# Fitting an antibody to a DUF167 domain-containing protein

The surface this antibody covers on its target, a DUF167 domain-containing protein, centres on a helix rich in charged side chains. To one side lies a hydrophobic patch, formed by the end of that helix, the following loop and the target's C-terminus. To the other lie a short strand and its neighbouring loops.

Target sequence: MKKYRVTVRFSADGRLEVAGDEITVSIKSQPERGRANRELVRRLAEHFGVSEQDVRILSGLASRKKIVEVAA

Starting antibody Fv: VH: EVQLVQSGAEVKKPGSSVKVSCKASGGTSSNFAASWVRQAPGQGLEWMGGINSFFDTTNYAQKFQGRVTITADESTSTAYMELSSLRSEDTAVYYCARKDLPKTDTPNSAESWGQGTLVTVSS VL: NFMLTQPHSVSESPGKTVTISCTRSSGSIGDEYVYWYQQRPGSAPTTVIYRSDDRPSGVPDRFSGSIDSSSNSASLTISGLKTEDEADYYCQSADGSTYYKVFGGGTKLTVL

The two are predicted to dock like this:
Amino acid sequence: MKKYRVTVRFSADGRLEVAGDEITVSIKSQPERGRANRELVRRLAEHFGVSEQDVRILSGLASRKKIVEVAA
Amino acid sequence: EVQLVQSGAEVKKPGSSVKVSCKASGGTSSNFAASWVRQAPGQGLEWMGGINSFFDTTNYAQKFQGRVTITADESTSTAYMELSSLRSEDTAVYYCARKDLPKTDTPNSAESWGQGTLVTVSS
Amino acid sequence: NFMLTQPHSVSESPGKTVTISCTRSSGSIGDEYVYWYQQRPGSAPTTVIYRSDDRPSGVPDRFSGSIDSSSNSASLTISGLKTEDEADYYCQSADGSTYYKVFGGGTKLTVL
């Protein structure tokens, strides 16, 4: 398993960048109550080729800056 | 722009095994996720299983559990699928589909498909 | 453990718009990405839509993907239909807990 510092951007450009333990990712959803977090988890799972249950937000549920764990 | 080249067509007897390879050209050292998908004559696409080279995990459709083995060789950028105890209903074209796992995604991050490998099982 | 149901065939005239549906039998269509593949006779599939509504480089913008939560379905829409679009089309999604991939049964598009 591996932990990442994730910065969320609200944009439709589809970009995702990994630099060491940092990820910057674009999310299309509005920054509302769990929609963005669900899209973030789905987007990260797709990027890493893992199941969504392998992606957990450990902190920052209401913040654009989060700690996320990816494990297979 | 990774191109996937699969091994050539094979004719097999019932009860034997086949191992199909899928090599990425272009020399990237990226980890990858690959799936094996087959298509019997006149039929649709059927997922068999996949491998993730970053996490060293495999996952098999229940129908093929115990008969299929999927492996990867990262040094040659090649995925393999071996199907054992072949039967006539295993006659199909076998495809690999691969997504490279780069550090940075771009708008062109879709899976690539190999050309397919015909495996014919007959006596 | 779910199925994706597509119409067996659809047809439409050149220049018109066709929509191919992909209905998920259990679980929410919106919880997992949907992918669409085009397969011409004798050829390998190619991806025309990934991540539900994104197009790979080289796919014309007349191809689009969408999700409809009320019918629990995804759709592939092809506008400005051309004879070269005549092909089989497959949708694909995943089980979020097992990462098993599931294909729809495929749809034969005929351009008349």

Every structure and outcome described here is a computational prediction, not a measurement. Antibody residues are marked HC (heavy chain) or LC (light chain), and unmarked residues belong to the target. Numbering runs sequentially along each chain and follows no antibody scheme. Each round makes one or more replacements in the template, the best design so far, and is judged against it.

1. What happens with arginine in place of HC Asn52? This CDR-H2 asparagine hydrogen-bonds to the backbone of the target's Phe48 and Gly49, where the helix ends. Result: The replacement is predicted to be severely damaging, and the template stays. No reliable binding pose emerges. A short amide can sit close against a backbone, and the much longer, charged arginine probably cannot fit the same space.

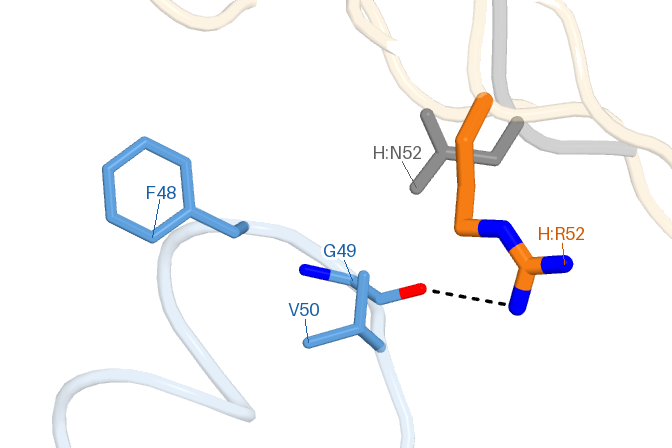
Arginine in place of HC Asn52 beside target Phe48, Gly49 and Val50, with the old side chain gray, the new one orange and target residues blue. The close-ups each come from a single predicted structure, whose polar contacts are dashed; the text goes by what most predictions agree on, which may be fewer bonds.

2. What does tyrosine do in place of LC Asp54? The aspartate, in CDR-L2, forms a salt bridge with target Lys28. Result: This is predicted to be advantageous, and LC Tyr54 enters the template. The tyrosine rests against Gly14 and Lys28 and hydrogen-bonds to the backbone of Ala12. A ring that covers surface and carries a polar tip may be worth more here than a salt bridge competing with water.

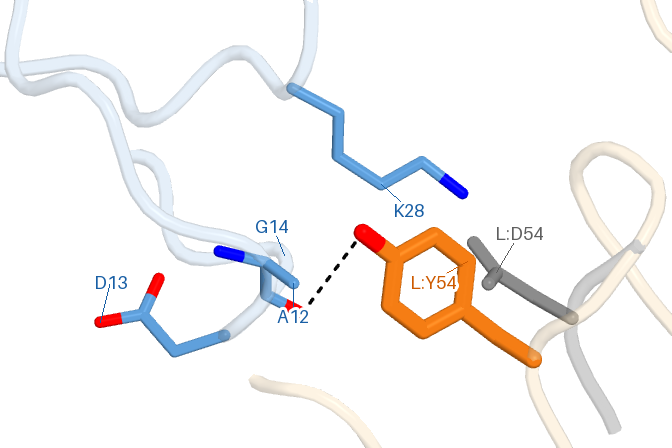
Tyrosine in place of LC Asp54, with target Ala12, Asp13, Gly14 and Lys28.

3. How does valine fare in place of HC Thr104? In the template, this CDR-H3 threonine lies against target Glu17 and hydrogen-bonds to the backbone of Val18. Result: Valine is predicted to be damaging and is not kept. It still touches Glu17, but the hydrogen bond is gone. Because the two side chains are nearly the same shape, the missing hydroxyl is the likely cause.

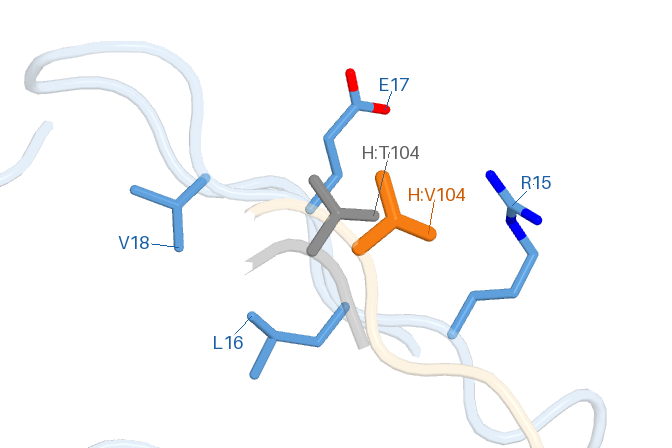
Valine in place of HC Thr104, alongside target Arg15, Leu16, Glu17 and Val18.

4. What about valine in place of HC Asn52? The asparagine's partners are again the backbone groups of target Phe48 and Gly49. Result: The prediction is a severely damaging change, so the asparagine remains. The antibody cannot be placed on the target with confidence. Valine is compact, but its side chain cannot hydrogen-bond. Together with round 1, this suggests that the position needs both short reach and polarity.

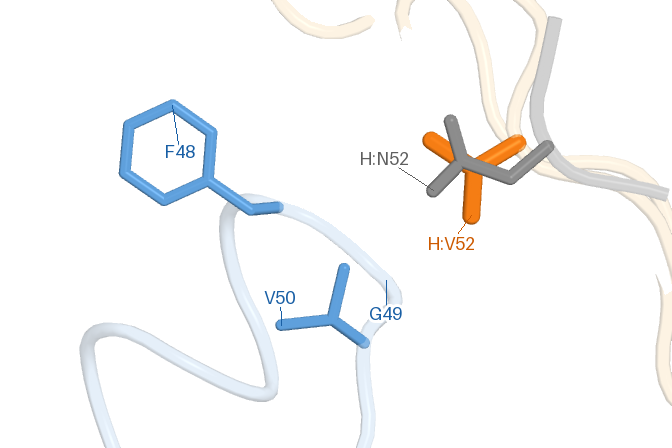
Valine in place of HC Asn52, near target Phe48, Gly49 and Val50.

5. What follows from aspartate in place of LC Tyr33 and glutamate in place of LC Tyr54? The first tyrosine, in CDR-L1, lies across Arg42, Arg43 and Glu46 on the target helix. The second contacts Ala12, Gly14 and Lys28. Result: The pair is predicted to be highly damaging, and both tyrosines stay. There is no dependable pose to inspect. Acids might seem suited to the nearby arginines and lysine, but they give up broad ring surfaces, and Glu46 could repel the aspartate. Neither replacement can be blamed alone.

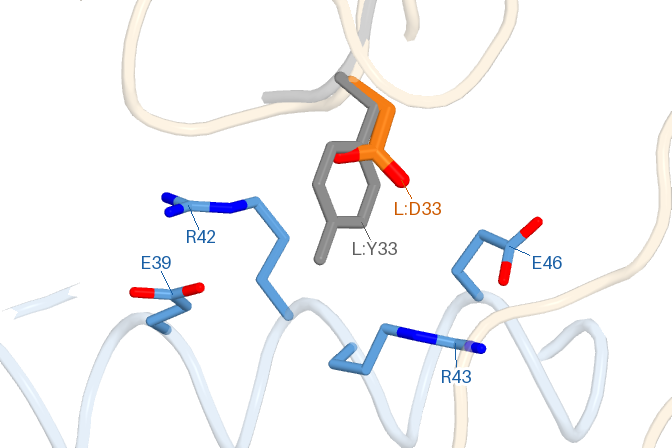
Aspartate in place of LC Tyr33, overlaid on the template's pose with target Glu39, Arg42, Arg43 and Glu46.

6. How does the design respond to glutamine in place of LC Tyr54 and isoleucine in place of LC Gly96? The tyrosine meets target Ala12, Gly14 and Lys28, while the CDR-L3 glycine hydrogen-bonds through its backbone to Ser51. Result: Together they are predicted to be severely damaging and are dropped. The model offers no trustworthy arrangement of the complex. Losing the ring, crowding the loop with a branched side chain, or both could be responsible.

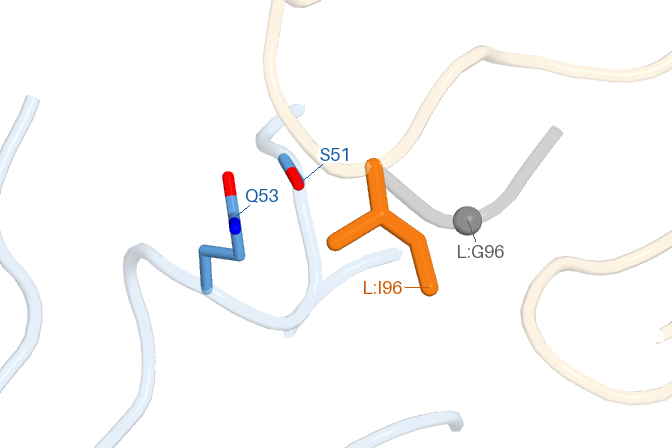
Isoleucine in place of LC Gly96, with target Ser51 and Gln53.

7. What is the effect of glutamate in place of HC Lys103 with aspartate in place of LC Tyr54? The CDR-H3 lysine only grazes target Leu16 and Val18, and the tyrosine contacts Ala12, Gly14 and Lys28. Result: A strongly damaging effect is predicted, leaving the template unchanged. The pose becomes uncertain. The aspartate undoes round 2, but the starting design forms a modelled interface with that same residue, so the charge reversal probably adds harm, perhaps through repulsion from target Glu17.

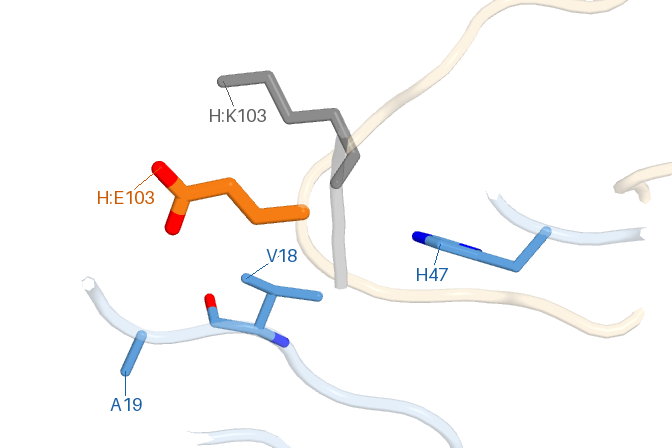
Glutamate in place of HC Lys103, near target Val18, Ala19 and His47.

8. What comes of isoleucine in place of LC Tyr99? This CDR-L3 tyrosine lies along Gly49, Val50 and Ser51, the target loop after the helix. Result: Isoleucine is predicted to be advantageous and joins the template. Its contact narrows to Val50. An aliphatic side chain may fit that valine more comfortably than a large ring does, though the contacts alone do not explain the gain.

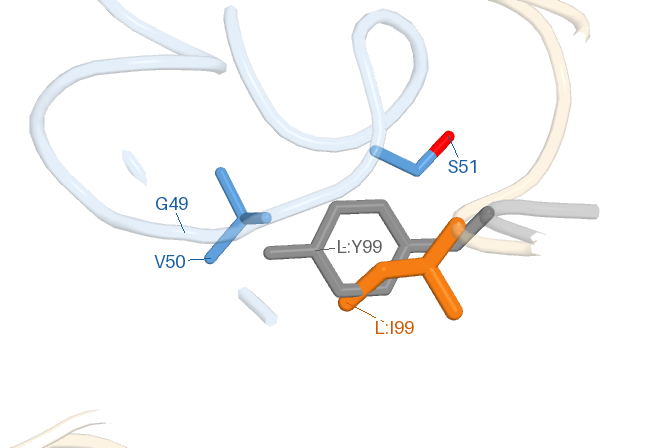
Isoleucine in place of LC Tyr99, beside target Gly49, Val50 and Ser51.

9. What happens with methionine in place of HC Phe54? The CDR-H2 phenylalanine touches target Lys2 and Phe48. Result: The replacement is predicted to be tolerated, with no clear change, so the template keeps phenylalanine. Methionine holds on to Phe48 and loses Lys2. Its long, flexible, nonpolar side chain seems able to stand in for the ring.

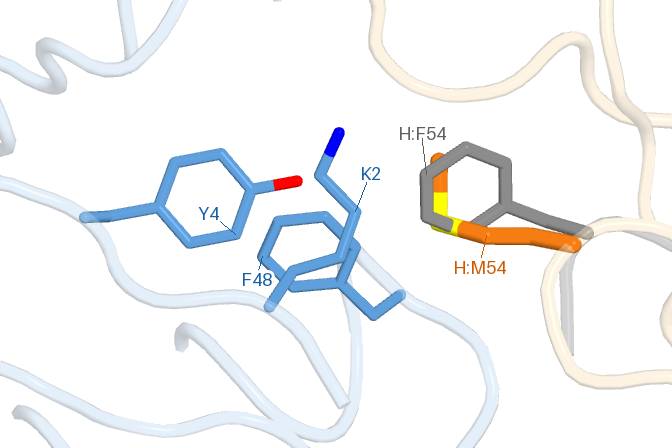
Methionine in place of HC Phe54, with target Lys2, Tyr4 and Phe48.

10. What about valine in place of HC Phe55 plus lysine in place of LC Gly96? The phenylalanine sits on the target's hydrophobic patch of Phe48, Val50, Val70 and Ala72. The glycine now shares a backbone hydrogen bond with Glu52. Result: This combination is predicted to be damaging and is set aside. Valine reaches only Val50 and Ala72, lysine finds no stable partner, and HC Thr57 loses touch with Ala72. Both the thinner packing and the lost hydrogen bond could contribute.

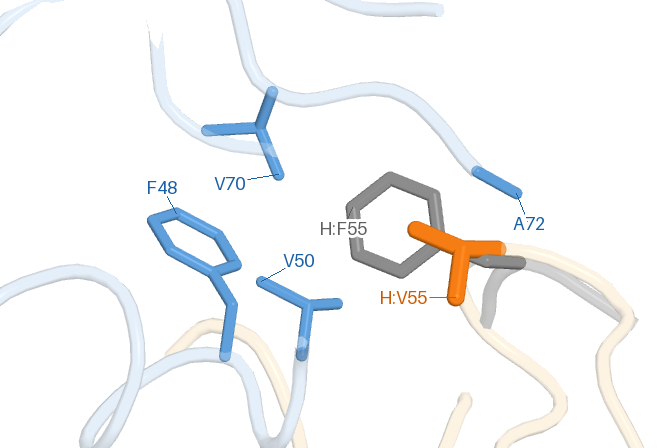
Valine in place of HC Phe55, with target Phe48, Val50, Val70 and Ala72.

11. How do isoleucine in place of HC Ala33 and valine in place of HC Leu101 fare together? The CDR-H1 alanine has no consistent target contact, and the CDR-H3 leucine leans on Phe48. Result: The pair is predicted to be advantageous, and both are carried forward. Isoleucine brushes His47, Phe48 and Gly49, while valine settles against His47 as well as Phe48. A close approach between the negative charges of HC Asp105 and target Glu46 also disappears. A better fit around the helix end is plausible, but the credit cannot be divided.

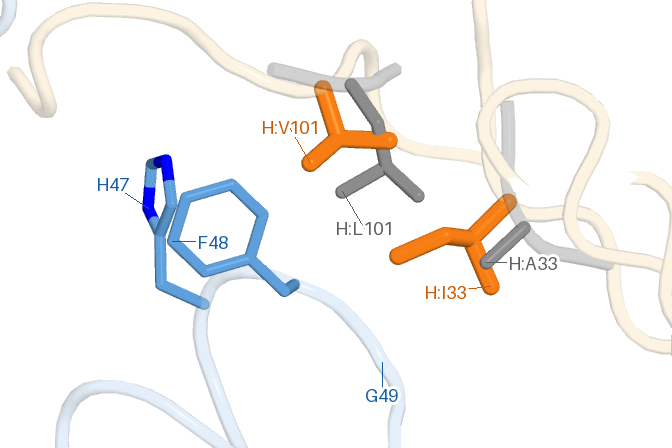
Valine in place of HC Leu101 and isoleucine in place of HC Ala33, around target His47, Phe48 and Gly49.

12. What follows from arginine in place of HC Phe55 and aspartate in place of LC Ser28? The ring covers target Phe48, Val50, Val70 and Ala72, whereas the CDR-L1 serine makes no lasting contact. Result: The variant is predicted to be highly damaging, and the template stands. Arginine touches Val50 and Ala71 and forms a salt bridge with the target's Asp54. Elsewhere, the LC Gly30 backbone gains a hydrogen bond to Arg42, and HC Val101 loses His47. The new polar contacts apparently cannot repay the lost hydrophobic packing, although the LC replacement may also play a part.

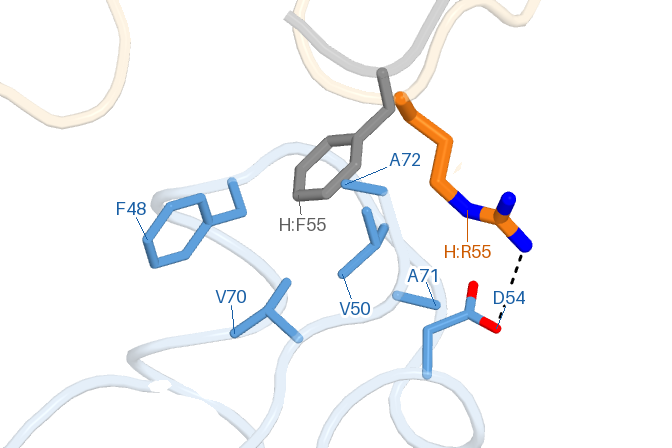
Arginine in place of HC Phe55, among target Phe48, Val50, Asp54, Val70, Ala71 and Ala72.

13. What do proline in place of HC Thr104 and leucine in place of LC Gly96 do? The threonine contacts target Glu17 and the Val18 backbone, and the glycine now only skims Glu52. Result: They are predicted to be severely damaging, and neither is kept. No convincing pose is found. Proline removes the hydroxyl and constrains the backbone, while leucine adds bulk where there was no side chain, so either loop might be disturbed.

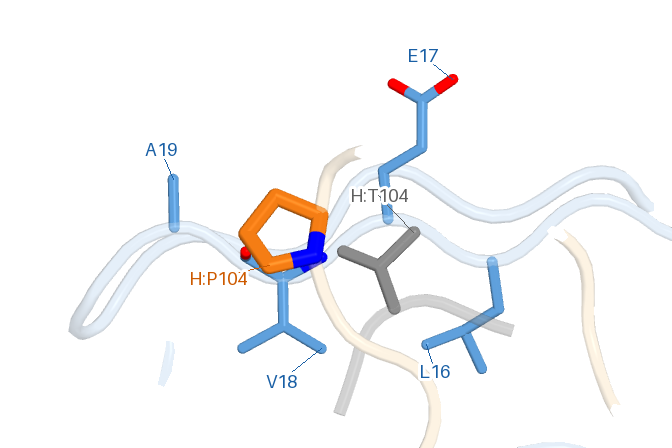
Proline in place of HC Thr104, overlaid on the template's pose with target Leu16, Glu17, Val18 and Ala19.

14. How does leucine fare in place of HC Phe55? The phenylalanine spans target Phe48, Val50, Val70 and Ala72. Result: Even this conservative replacement is predicted to be strongly damaging, so phenylalanine stays. Leucine retains only Ala72. The loss spreads, as HC Phe54 parts from Lys2, and HC Val101 and HC Pro102 part from Phe48. Hydrophobicity alone appears insufficient, and the broad ring may help seat the neighbouring residues too.

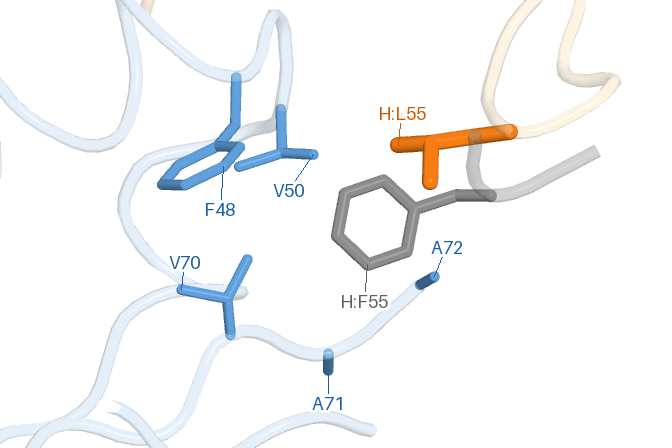
Leucine in place of HC Phe55, with target Phe48, Val50, Val70, Ala71 and Ala72.

15. What is the effect of aspartate in place of LC Glu32? This CDR-L1 glutamate sits near another negative charge, target Glu52. Result: Aspartate is predicted to be tolerated and about neutral, and the template is unchanged. The like charges remain close, which may be why little shifts. The LC Gly30 backbone gains a hydrogen bond to Arg42 and LC Thr98 meets Glu46, without evident benefit.

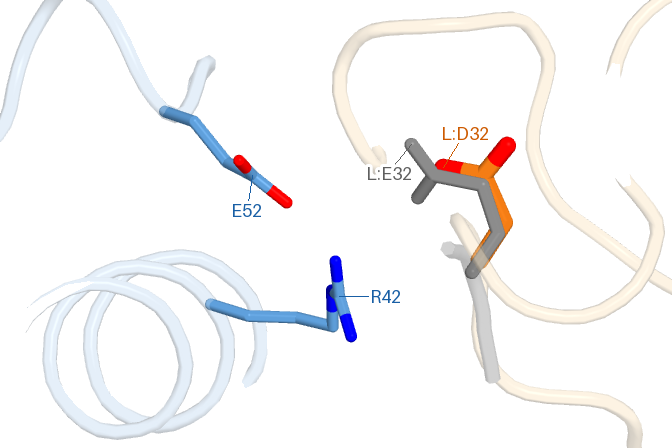
Aspartate in place of LC Glu32, near target Arg42 and Glu52.

16. What happens with isoleucine in place of HC Phe54? The ring rests against target Lys2 and Phe48. Result: Isoleucine is predicted to be damaging and is not adopted. It keeps Phe48, but HC Val101 and HC Pro102 lose that residue, and the HC Lys103 backbone loses its hydrogen bond to His47. Methionine also gives up Lys2 and is tolerated, albeit in an earlier template, so isoleucine's shorter, branched shape is the likelier problem.

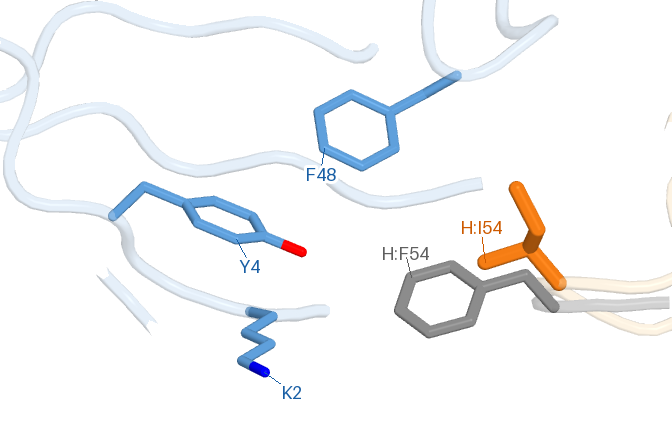
Isoleucine in place of HC Phe54, with target Lys2, Tyr4 and Phe48.

The best design is the template from round 11, which carries LC Tyr54, LC Ile99, HC Ile33 and HC Val101. It is predicted to be a large improvement on the start, and its interface is modelled with confidence.

Its sequence: VH: EVQLVQSGAEVKKPGSSVKVSCKASGGTSSNFIASWVRQAPGQGLEWMGGINSFFDTTNYAQKFQGRVTITADESTSTAYMELSSLRSEDTAVYYCARKDVPKTDTPNSAESWGQGTLVTVSS VL: NFMLTQPHSVSESPGKTVTISCTRSSGSIGDEYVYWYQQRPGSAPTTVIYRSDYRPSGVPDRFSGSIDSSSNSASLTISGLKTEDEADYYCQSADGSTIYKVFGGGTKLTVL

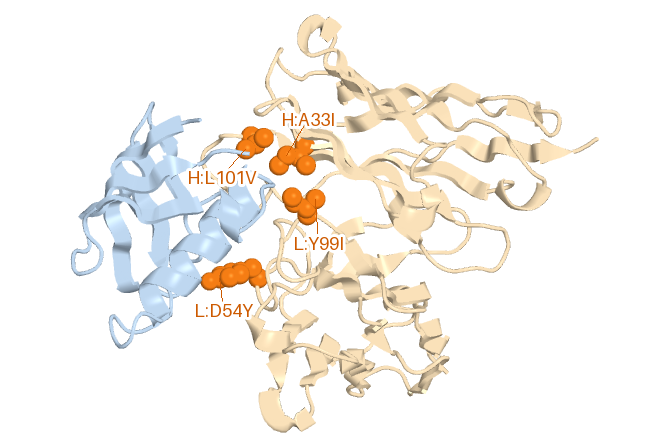
The whole final complex, with the target pale blue, the antibody pale orange and side chains that differ from the start as orange spheres.

What does this target want from a binder? Around Phe48 and the hydrophobic patch, the predictions favor closely matched shapes: phenylalanine at HC 55, phenylalanine or methionine at HC 54, isoleucine at LC 99, and the pairing of HC Ile33 with HC Val101. Where the target exposes backbone, they favor side chains that can hydrogen-bond to it, namely HC Asn52, HC Thr104 and LC Tyr54. Along the charged helix, the best model has LC Tyr33 lying across the side chains, HC Lys99 paired with Glu46 and HC Asp105 paired with Arg43, though none of these is tested alone.

The predictions argue against shrinking HC Phe55, putting isoleucine at HC 54, or giving up the short polar side chains at HC 52 and HC 104. They also disfavor acids at LC 33, LC 54 and HC 103, and bulky residues at LC 96, although most of that evidence comes from combined replacements. Overall, they favor snug packing and backbone hydrogen bonds over added charge.